Substitutions in an antibody Fv designed against a PepSY domain-containing protein

The target, a PepSY domain-containing protein from Hyphomicrobium sp., is represented by this sequence: MPIHVSEAQAAEEAAVIAAQIRKQGFVCDRPLRAEAERERSKPNEAVWVLKCQNATYRVRLIPKRAADVERID

The starting Fv is: VH: QVQLQQSGAELMNPGASVKISCKSTGYTSTENPIEWVKQRPGHGLEWMGEILPALNLINHNEKFKGKAIFTADASSNTAYMELSSLTSEDSAVYYCARDSEEVYFSSAYWGQGTLVTVSA VL: DVLMTQTPLSLPVSLGDQASISCRSSQTSYYKNVNNNLEWYLQKPGQSPKLLIYKVSNRASGVPDRVSGSGSGTDFTLKISRVEAEDLGVYYCFQIQRGTLTFGGGTKLEIK

Here is the predicted structure of the unmutated complex.
Amino acid sequence: MPIHVSEAQAAEEAAVIAAQIRKQGFVCDRPLRAEAERERSKPNEAVWVLKCQNATYRVRLIPKRAADVERID
Amino acid sequence: QVQLQQSGAELMNPGASVKISCKSTGYTSTENPIEWVKQRPGHGLEWMGEILPALNLINHNEKFKGKAIFTADASSNTAYMELSSLTSEDSAVYYCARDSEEVYFSSAYWGQGTLVTVSA
Amino acid sequence: DVLMTQTPLSLPVSLGDQASISCRSSQTSYYKNVNNNLEWYLQKPGQSPKLLIYKVSNRASGVPDRVSGSGSGTDFTLKISRVEAEDLGVYYCFQIQRGTLTFGGGTKLEIK
């Protein structure tokens, strides 16, 4: 059975990832969505594609409030 | 004035489960993880894993996957670690810890530790 | 697995001595945008660990300037220029590599 994610939960995910990359100096004018990219993920290093109004980023979340960020558009 | 207050010491029978709490006061961010650290008597510090409440993201030291379960309740600003199938190897002090986003005046915050003793 | 090796395991000193503690990781960090996340902690008997140094060389709040960190790549050093009684205890280095947070084995700074 598919799990339904509320719009609030989906917005929160994008907002959290956007907040992290903004702390690291990346510009995200408005976070639109974040989608997990399982094929690139490693244990404890989940990869997300974050779409912002101005750019699209691949974000590798690293434990202890860290991210490796790459602009991909 | 950030404080991490852990639940009290536990004396447990082998095979039981125990749940340790870590309540943050003066620290309201759900965007920072809670780290869990084990220290057996006469041993060093060992990272067990973390939970990032905002994403419900859990990262494990592989050694503790299946032993420790991490949860958090954002409304009470409390994180939990549950240890299962306790053995004497689980007798240790367990710490929770959090870090700050503000680097130039930040310091890591640690709970006071929770002693778990598993009887023989 | 990433290993963090500290040397020496025990460092006996007299008050006022300079102390130097080494931390070596088995691998370099491969993260592109997360530089040098090496930390140092001090744990005194009966106490929780206390953060001393973050990002290799930055002192945490309240840490005196006689305590310093340096290094790069896989080799890192903590130095105390003039050991005082409050410096005694076990020092741990700490780093993230390959999705795991790893402490070094510890170095006990103690009186001769």

In the starting model, the Fv covers a target loop running from Ile62 to Ala66, with further contacts at Asn44, Glu45, Asp68 and the helical residues Glu13 and Val16. Numbering is sequential along each chain. Antibody residues are marked VH or VL, and unmarked residues belong to the target. All structures and outcomes are computed, and none has been confirmed by experiment. Each mutant is compared with the parent sequence, the best design at that point.

(1) Combining VH E31G with VL F94I and L101K makes predicted affinity far lower, and no reliable complex emerges. VH Glu31 only grazes the target, whereas VL Phe94 lies against Lys64 and VL Leu101 against Pro63 and Lys64. Reduced packing and a new positive charge beside Lys64 are plausible causes, although neither is isolated.

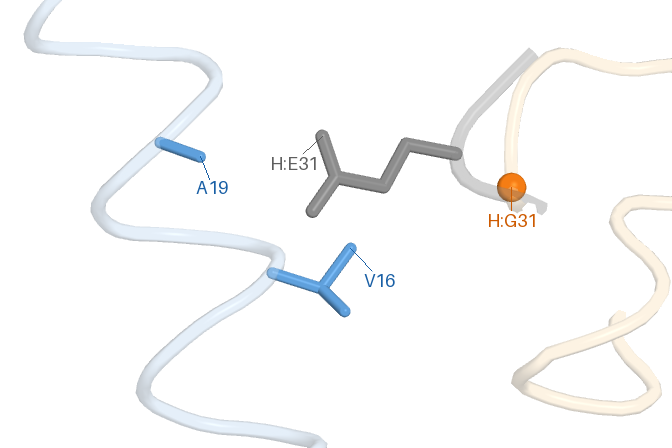
VH E31G is overlaid on the parent pose near Val16 and Ala19, with the old side chain gray, the new residue orange and target residues blue. Only one of the repeated predictions is pictured each time, with dashes for its possible hydrogen bonds; only those that persist from model to model count as bonds in the text.

(2) VL I96N alone gives much lower predicted affinity. The isoleucine rests on Ile62 and Pro63, and with asparagine the Fv cannot be placed with confidence. A polar amide probably makes a poor cover for this nonpolar patch.

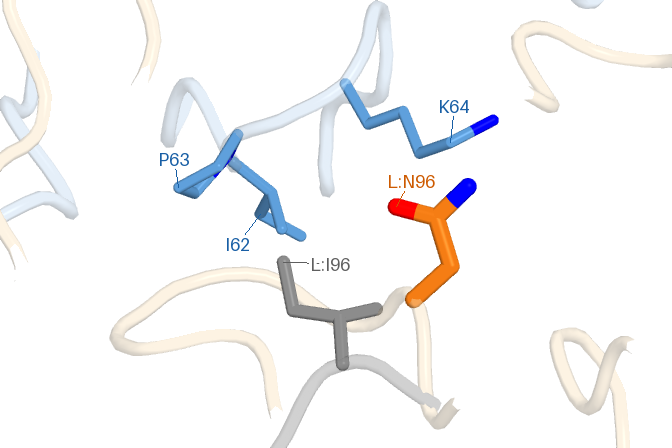
VL I96N is overlaid on the parent pose beside Ile62, Pro63 and Lys64.

(3) With VH E50V, VH L55I and VL I96Y, predicted affinity is far lower. Valine cannot reproduce the hydrogen bond from VH Glu50 to the Lys64 backbone, while the other substitutions reshape side chains that meet the helix and the Ile62–Pro63 patch. No dependable structure results, and their effects cannot be separated.

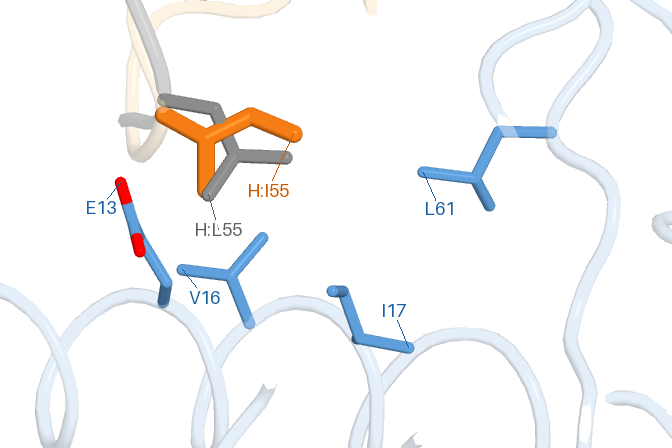
VH L55I is shown with Glu13, Val16, Ile17 and Leu61.

(4) VH E31K, A54G and F105Y yield higher predicted affinity, and this mutant becomes the parent sequence. VH Lys31 forms a salt bridge with Glu12, which glutamate could not do. VH Tyr105, unlike the preceding phenylalanine, engages the target steadily: it hydrogen-bonds to Gln20, makes a backbone hydrogen bond to Lys64, and packs against Lys23 and Lys64 through Ala66. VH Gly54 gives up most of alanine's contact with Val16. The Fv shifts, bringing VH Glu35 against Lys64 and breaking that lysine's salt bridge with VH Asp99. The gain belongs to the combination.

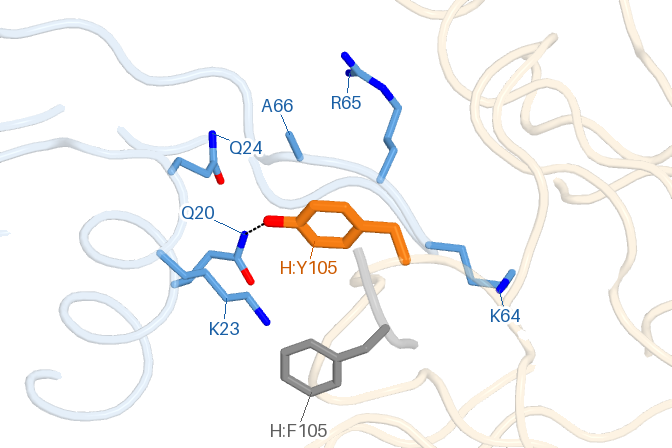
VH F105Y appears with Gln20, Lys23 and Lys64 through Ala66, the earlier Fv overlaid on the new pose.

(5) Predicted affinity is far lower for VH N56G, S100N and Y105A, and the binding mode becomes uncertain. Of the replaced residues, only VH Tyr105 has persistent contacts, so losing its ring is the likeliest explanation.

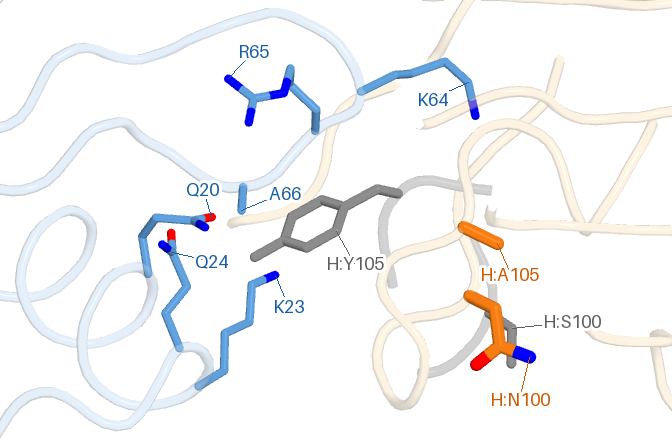
VH Y105A and S100N are overlaid on the parent pose near Gln20, Lys23 and Lys64.

(6) VH E50F, VH L55F and VL Y30T sharply lower predicted affinity, leaving no credible docking. In the parent sequence, VH Glu50 meets Pro63, VH Leu55 fits against Glu13, Val16 and Ile17, and VL Tyr30 hydrogen-bonds to Lys42. The new rings may be too bulky, and threonine may be too short.

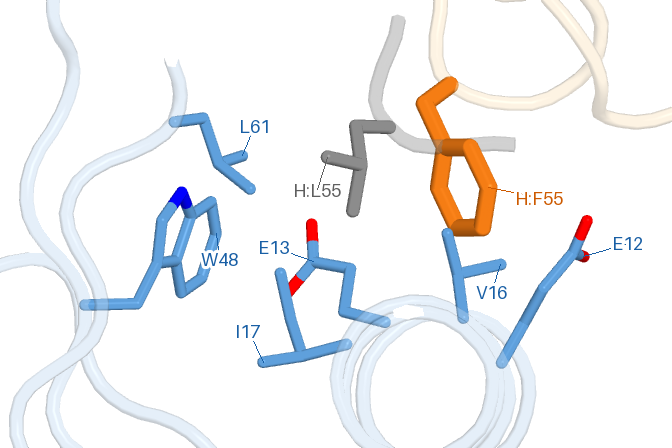
VH L55F is overlaid on the parent pose beside Glu13, Val16, Ile17 and Trp48.

(7) VH Y105F with VL Y30F and Y31K leaves predicted affinity about level, so the parent sequence stays. VH Phe105 loses the hydrogen bond to Gln20 but keeps most of the packing and the backbone bond. Both VL positions disengage, giving up hydrogen bonds to Lys42 and Glu45. These bonds appear dispensable, although new contacts, including VH Trp47 on Pro63, may compensate.

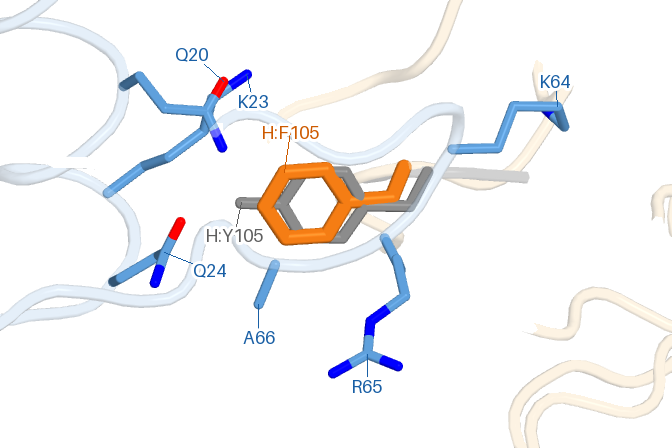
VH Y105F is shown with Gln20, Lys23 and Lys64 through Ala66.

(8) The mutant carrying VH E35F, VH Y105N and VL Y30S has far lower predicted affinity and no well-defined complex. It replaces two VH residues that touch Lys64, along with the VL partner of Lys42. Disrupted packing around Lys64 is a reasonable inference.

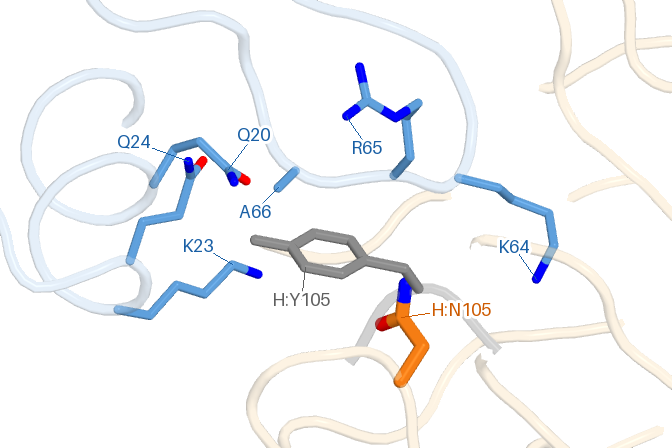
VH Y105N is overlaid on the parent pose near Gln20, Lys23 and Lys64.

(9) On its own, VH E35I makes predicted affinity much lower. The glutamate lies against Lys64, whereas the mutant has no trustworthy placement. A branched hydrocarbon presumably deprives the lysine of a favorable polar neighbor.

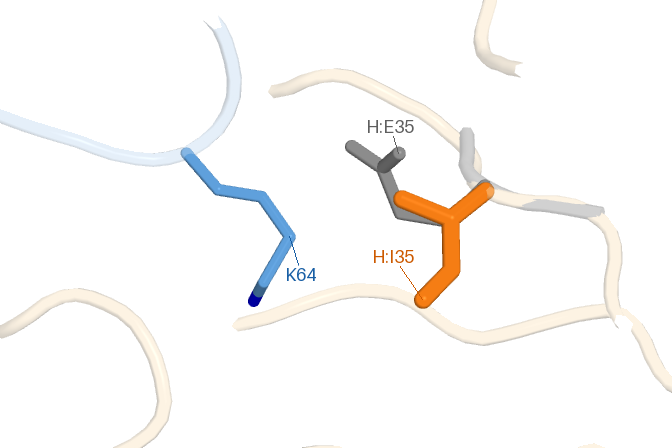
VH E35I is overlaid on the parent pose beside Lys64.

(10) For VH S107D, predicted affinity is far lower. The serine hydrogen-bonds to Lys64, and although aspartate could in principle form a salt bridge, no convincing complex results. The site may lack room for a larger side chain, or tolerate no further acid near VH Glu35.

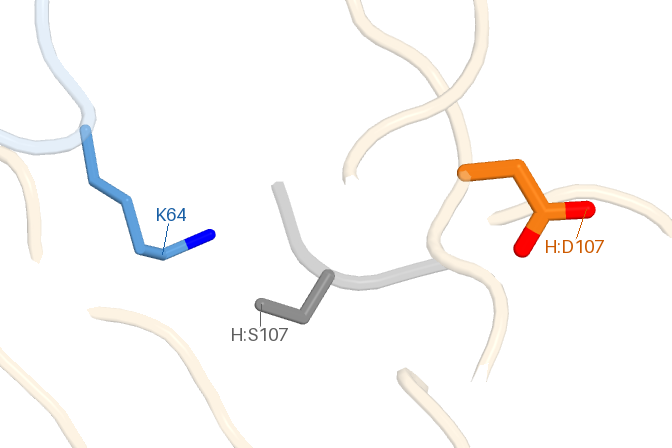
VH S107D is overlaid on the parent pose next to Lys64.

(11) VH K31I, Y105F and A108E together give lower predicted affinity. VH Ile31 trades the Glu12 salt bridge for contact with Val16, VH Phe105 retains only packing on Lys64 and Ala66, and VH position 108 stays disengaged. Since mutant 7 tolerates the phenylalanine, the lost salt bridge or added negative charge may matter more.

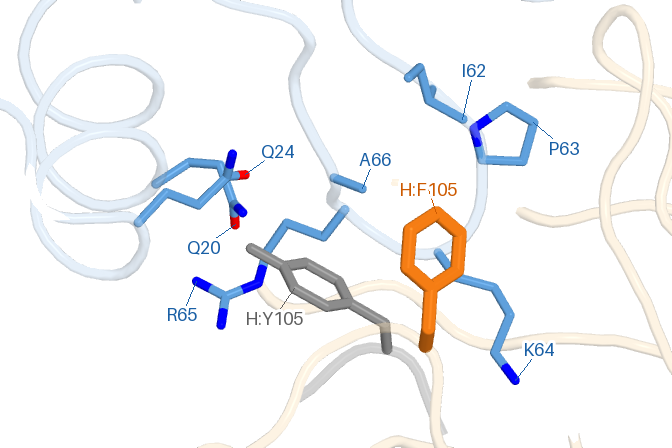
VH Y105F is shown with Gln20, Gln24 and Ile62 through Ala66.

(12) Introduced singly, VH E35F gives far lower predicted affinity, with no secure binding mode. This substitution could therefore account for mutant 8 by itself. Both hydrophobic replacements fare badly, suggesting that Lys64 favors the charge or shape of glutamate here.

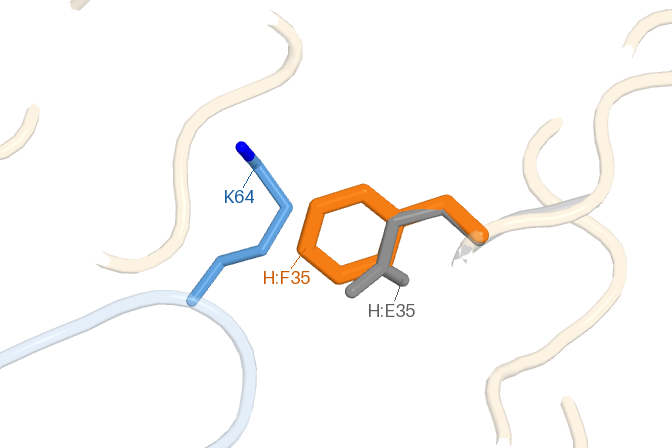
VH E35F is overlaid on the parent pose beside Lys64.

(13) VL N35K leaves predicted affinity essentially unchanged and is not retained here. Neither asparagine nor lysine makes lasting contact with the target, consistent with a peripheral position.

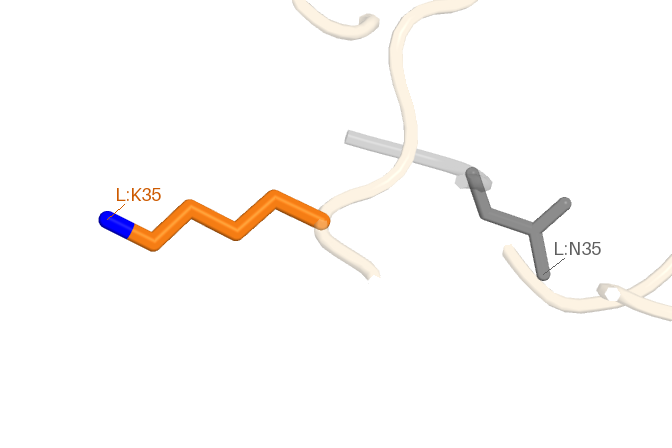
VL N35K appears with the earlier Fv overlaid on the new pose and no target residue near enough to draw.

(14) With VH T28N, VH T30N and VL N35K, predicted affinity is higher, and all three enter the parent sequence. None of the original residues holds a steady contact, and only VH Asn30 gains one, a hydrogen bond to Glu12. As the Fv moves, VH Lys31 loses its salt bridge and meets Ala19, VH Asn32 and VH Pro33 reach Arg65, and VH Tyr105 loses its Gln20 bond and Lys23 packing. Mutant 13 points to the VH pair as the source of the gain, plausibly through the new amide bond to Glu12.

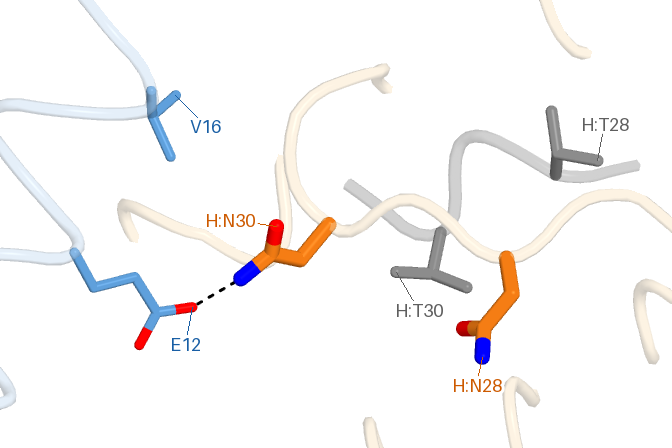
VH T30N and T28N are shown with Glu12 and Val16.

(15) VL T100S produces higher predicted affinity and joins the parent sequence. Neither side chain steadily touches the target, so direct contacts do not explain the result. The Fv repositions: VH Trp47 meets Lys64, VH Leu57 meets Ala46, and VH Tyr105 regains its Gln20 bond, while VH Asn32 and VH Pro33 leave Arg65. Removing the methyl group may act indirectly through loop shape.

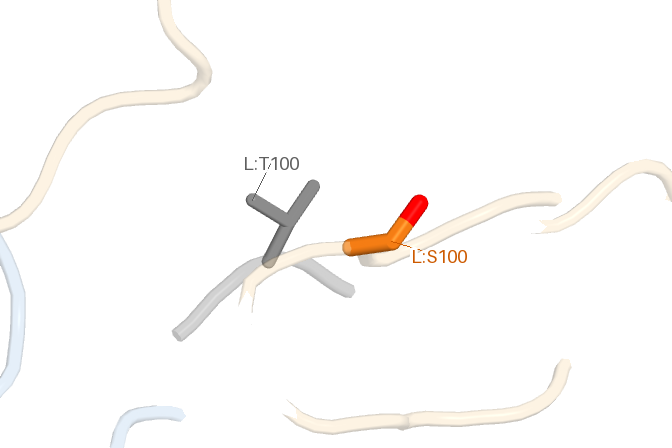
VL T100S is shown with no target residue near enough to draw.

(16) Predicted affinity is much lower with VH L55M, N59L and Y104Q. VH Met55 and VH Leu59 keep the earlier partners and add Leu61 and Ile62, respectively, but VH Gln104 only brushes Lys23, where tyrosine packs. The Fv shifts, and VH Trp47 and VL Ile96 lose Lys64. The added contacts apparently fail to offset poorer packing around these lysines.

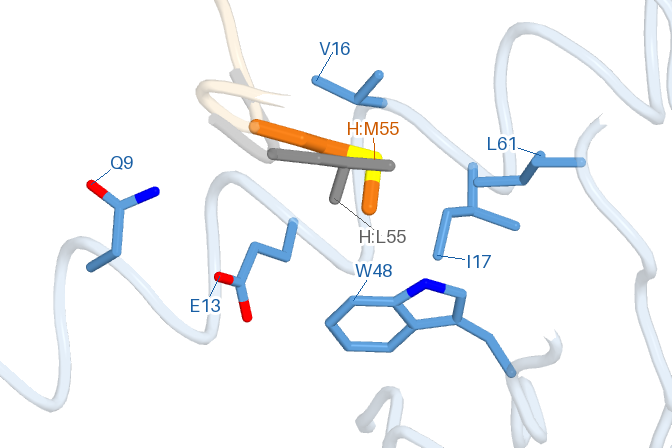
VH L55M is shown with Glu13, Val16, Ile17, Trp48 and Leu61.

(17) VH I58V, VH E102S and VL N33D make little difference to predicted affinity and are not kept. Both VH positions remain out of steady contact. VL Asp33 gains a salt bridge to Arg65 but sits near Asp68, so attraction and repulsion may cancel.

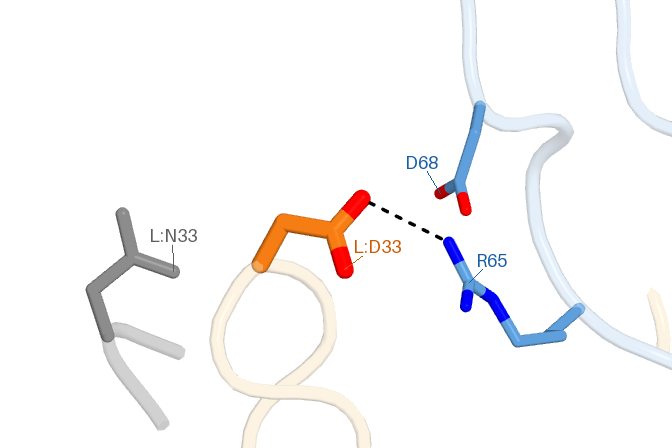
VL N33D appears with Arg65 and Asp68, the earlier Fv overlaid on the new pose.

The best design is mutant 15, whose predicted affinity is far higher than that of the starting Fv and whose interface is modelled with confidence. It carries VH T28N, T30N, E31K, A54G and F105Y, with VL N35K and T100S: VH: QVQLQQSGAELMNPGASVKISCKSTGYNSNKNPIEWVKQRPGHGLEWMGEILPGLNLINHNEKFKGKAIFTADASSNTAYMELSSLTSEDSAVYYCARDSEEVYYSSAYWGQGTLVTVSA VL: DVLMTQTPLSLPVSLGDQASISCRSSQTSYYKNVKNNLEWYLQKPGQSPKLLIYKVSNRASGVPDRVSGSGSGTDFTLKISRVEAEDLGVYYCFQIQRGSLTFGGGTKLEIK

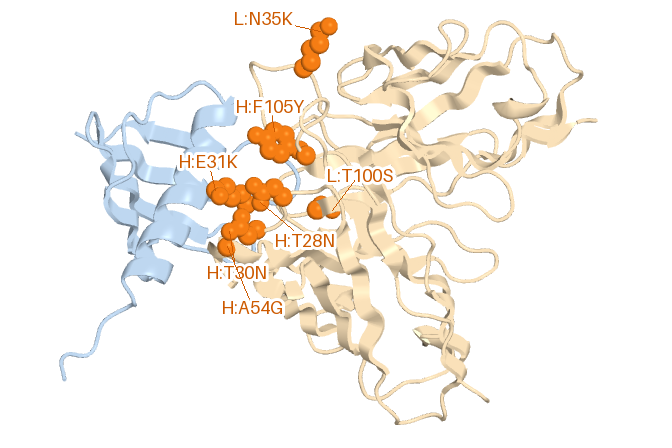
The final complex shows the target in pale blue, the Fv in pale orange and the substituted side chains as orange spheres.

The predictions favor a binder that encloses Pro63 and Lys64. VH Trp47, VL Phe94, VL Ile96 and VL Leu101 supply nonpolar packing, while glutamate at VH 35 and a small hydroxyl side chain at VH 107 give the lysine polar neighbors. An aromatic ring at VH 105 links this loop to the helix, and its hydroxyl appears optional. Along the helix, the favored designs have leucine at VH 55 against Val16 and Ile17, tyrosine at VH 104 against Lys23, and a hydrogen-bond donor or positive charge at VH 30 or 31 for Glu12, although these preferences rest on combined substitutions. Serine is preferred to threonine at VL 100.

The clearest changes to avoid are hydrophobic residues at VH 35, aspartate at VH 107 and asparagine at VL 96. Mutants lacking the ring at VH 105 also have far lower predicted affinity, and extra contacts elsewhere seem to offer little once the fit around Lys64 is disturbed.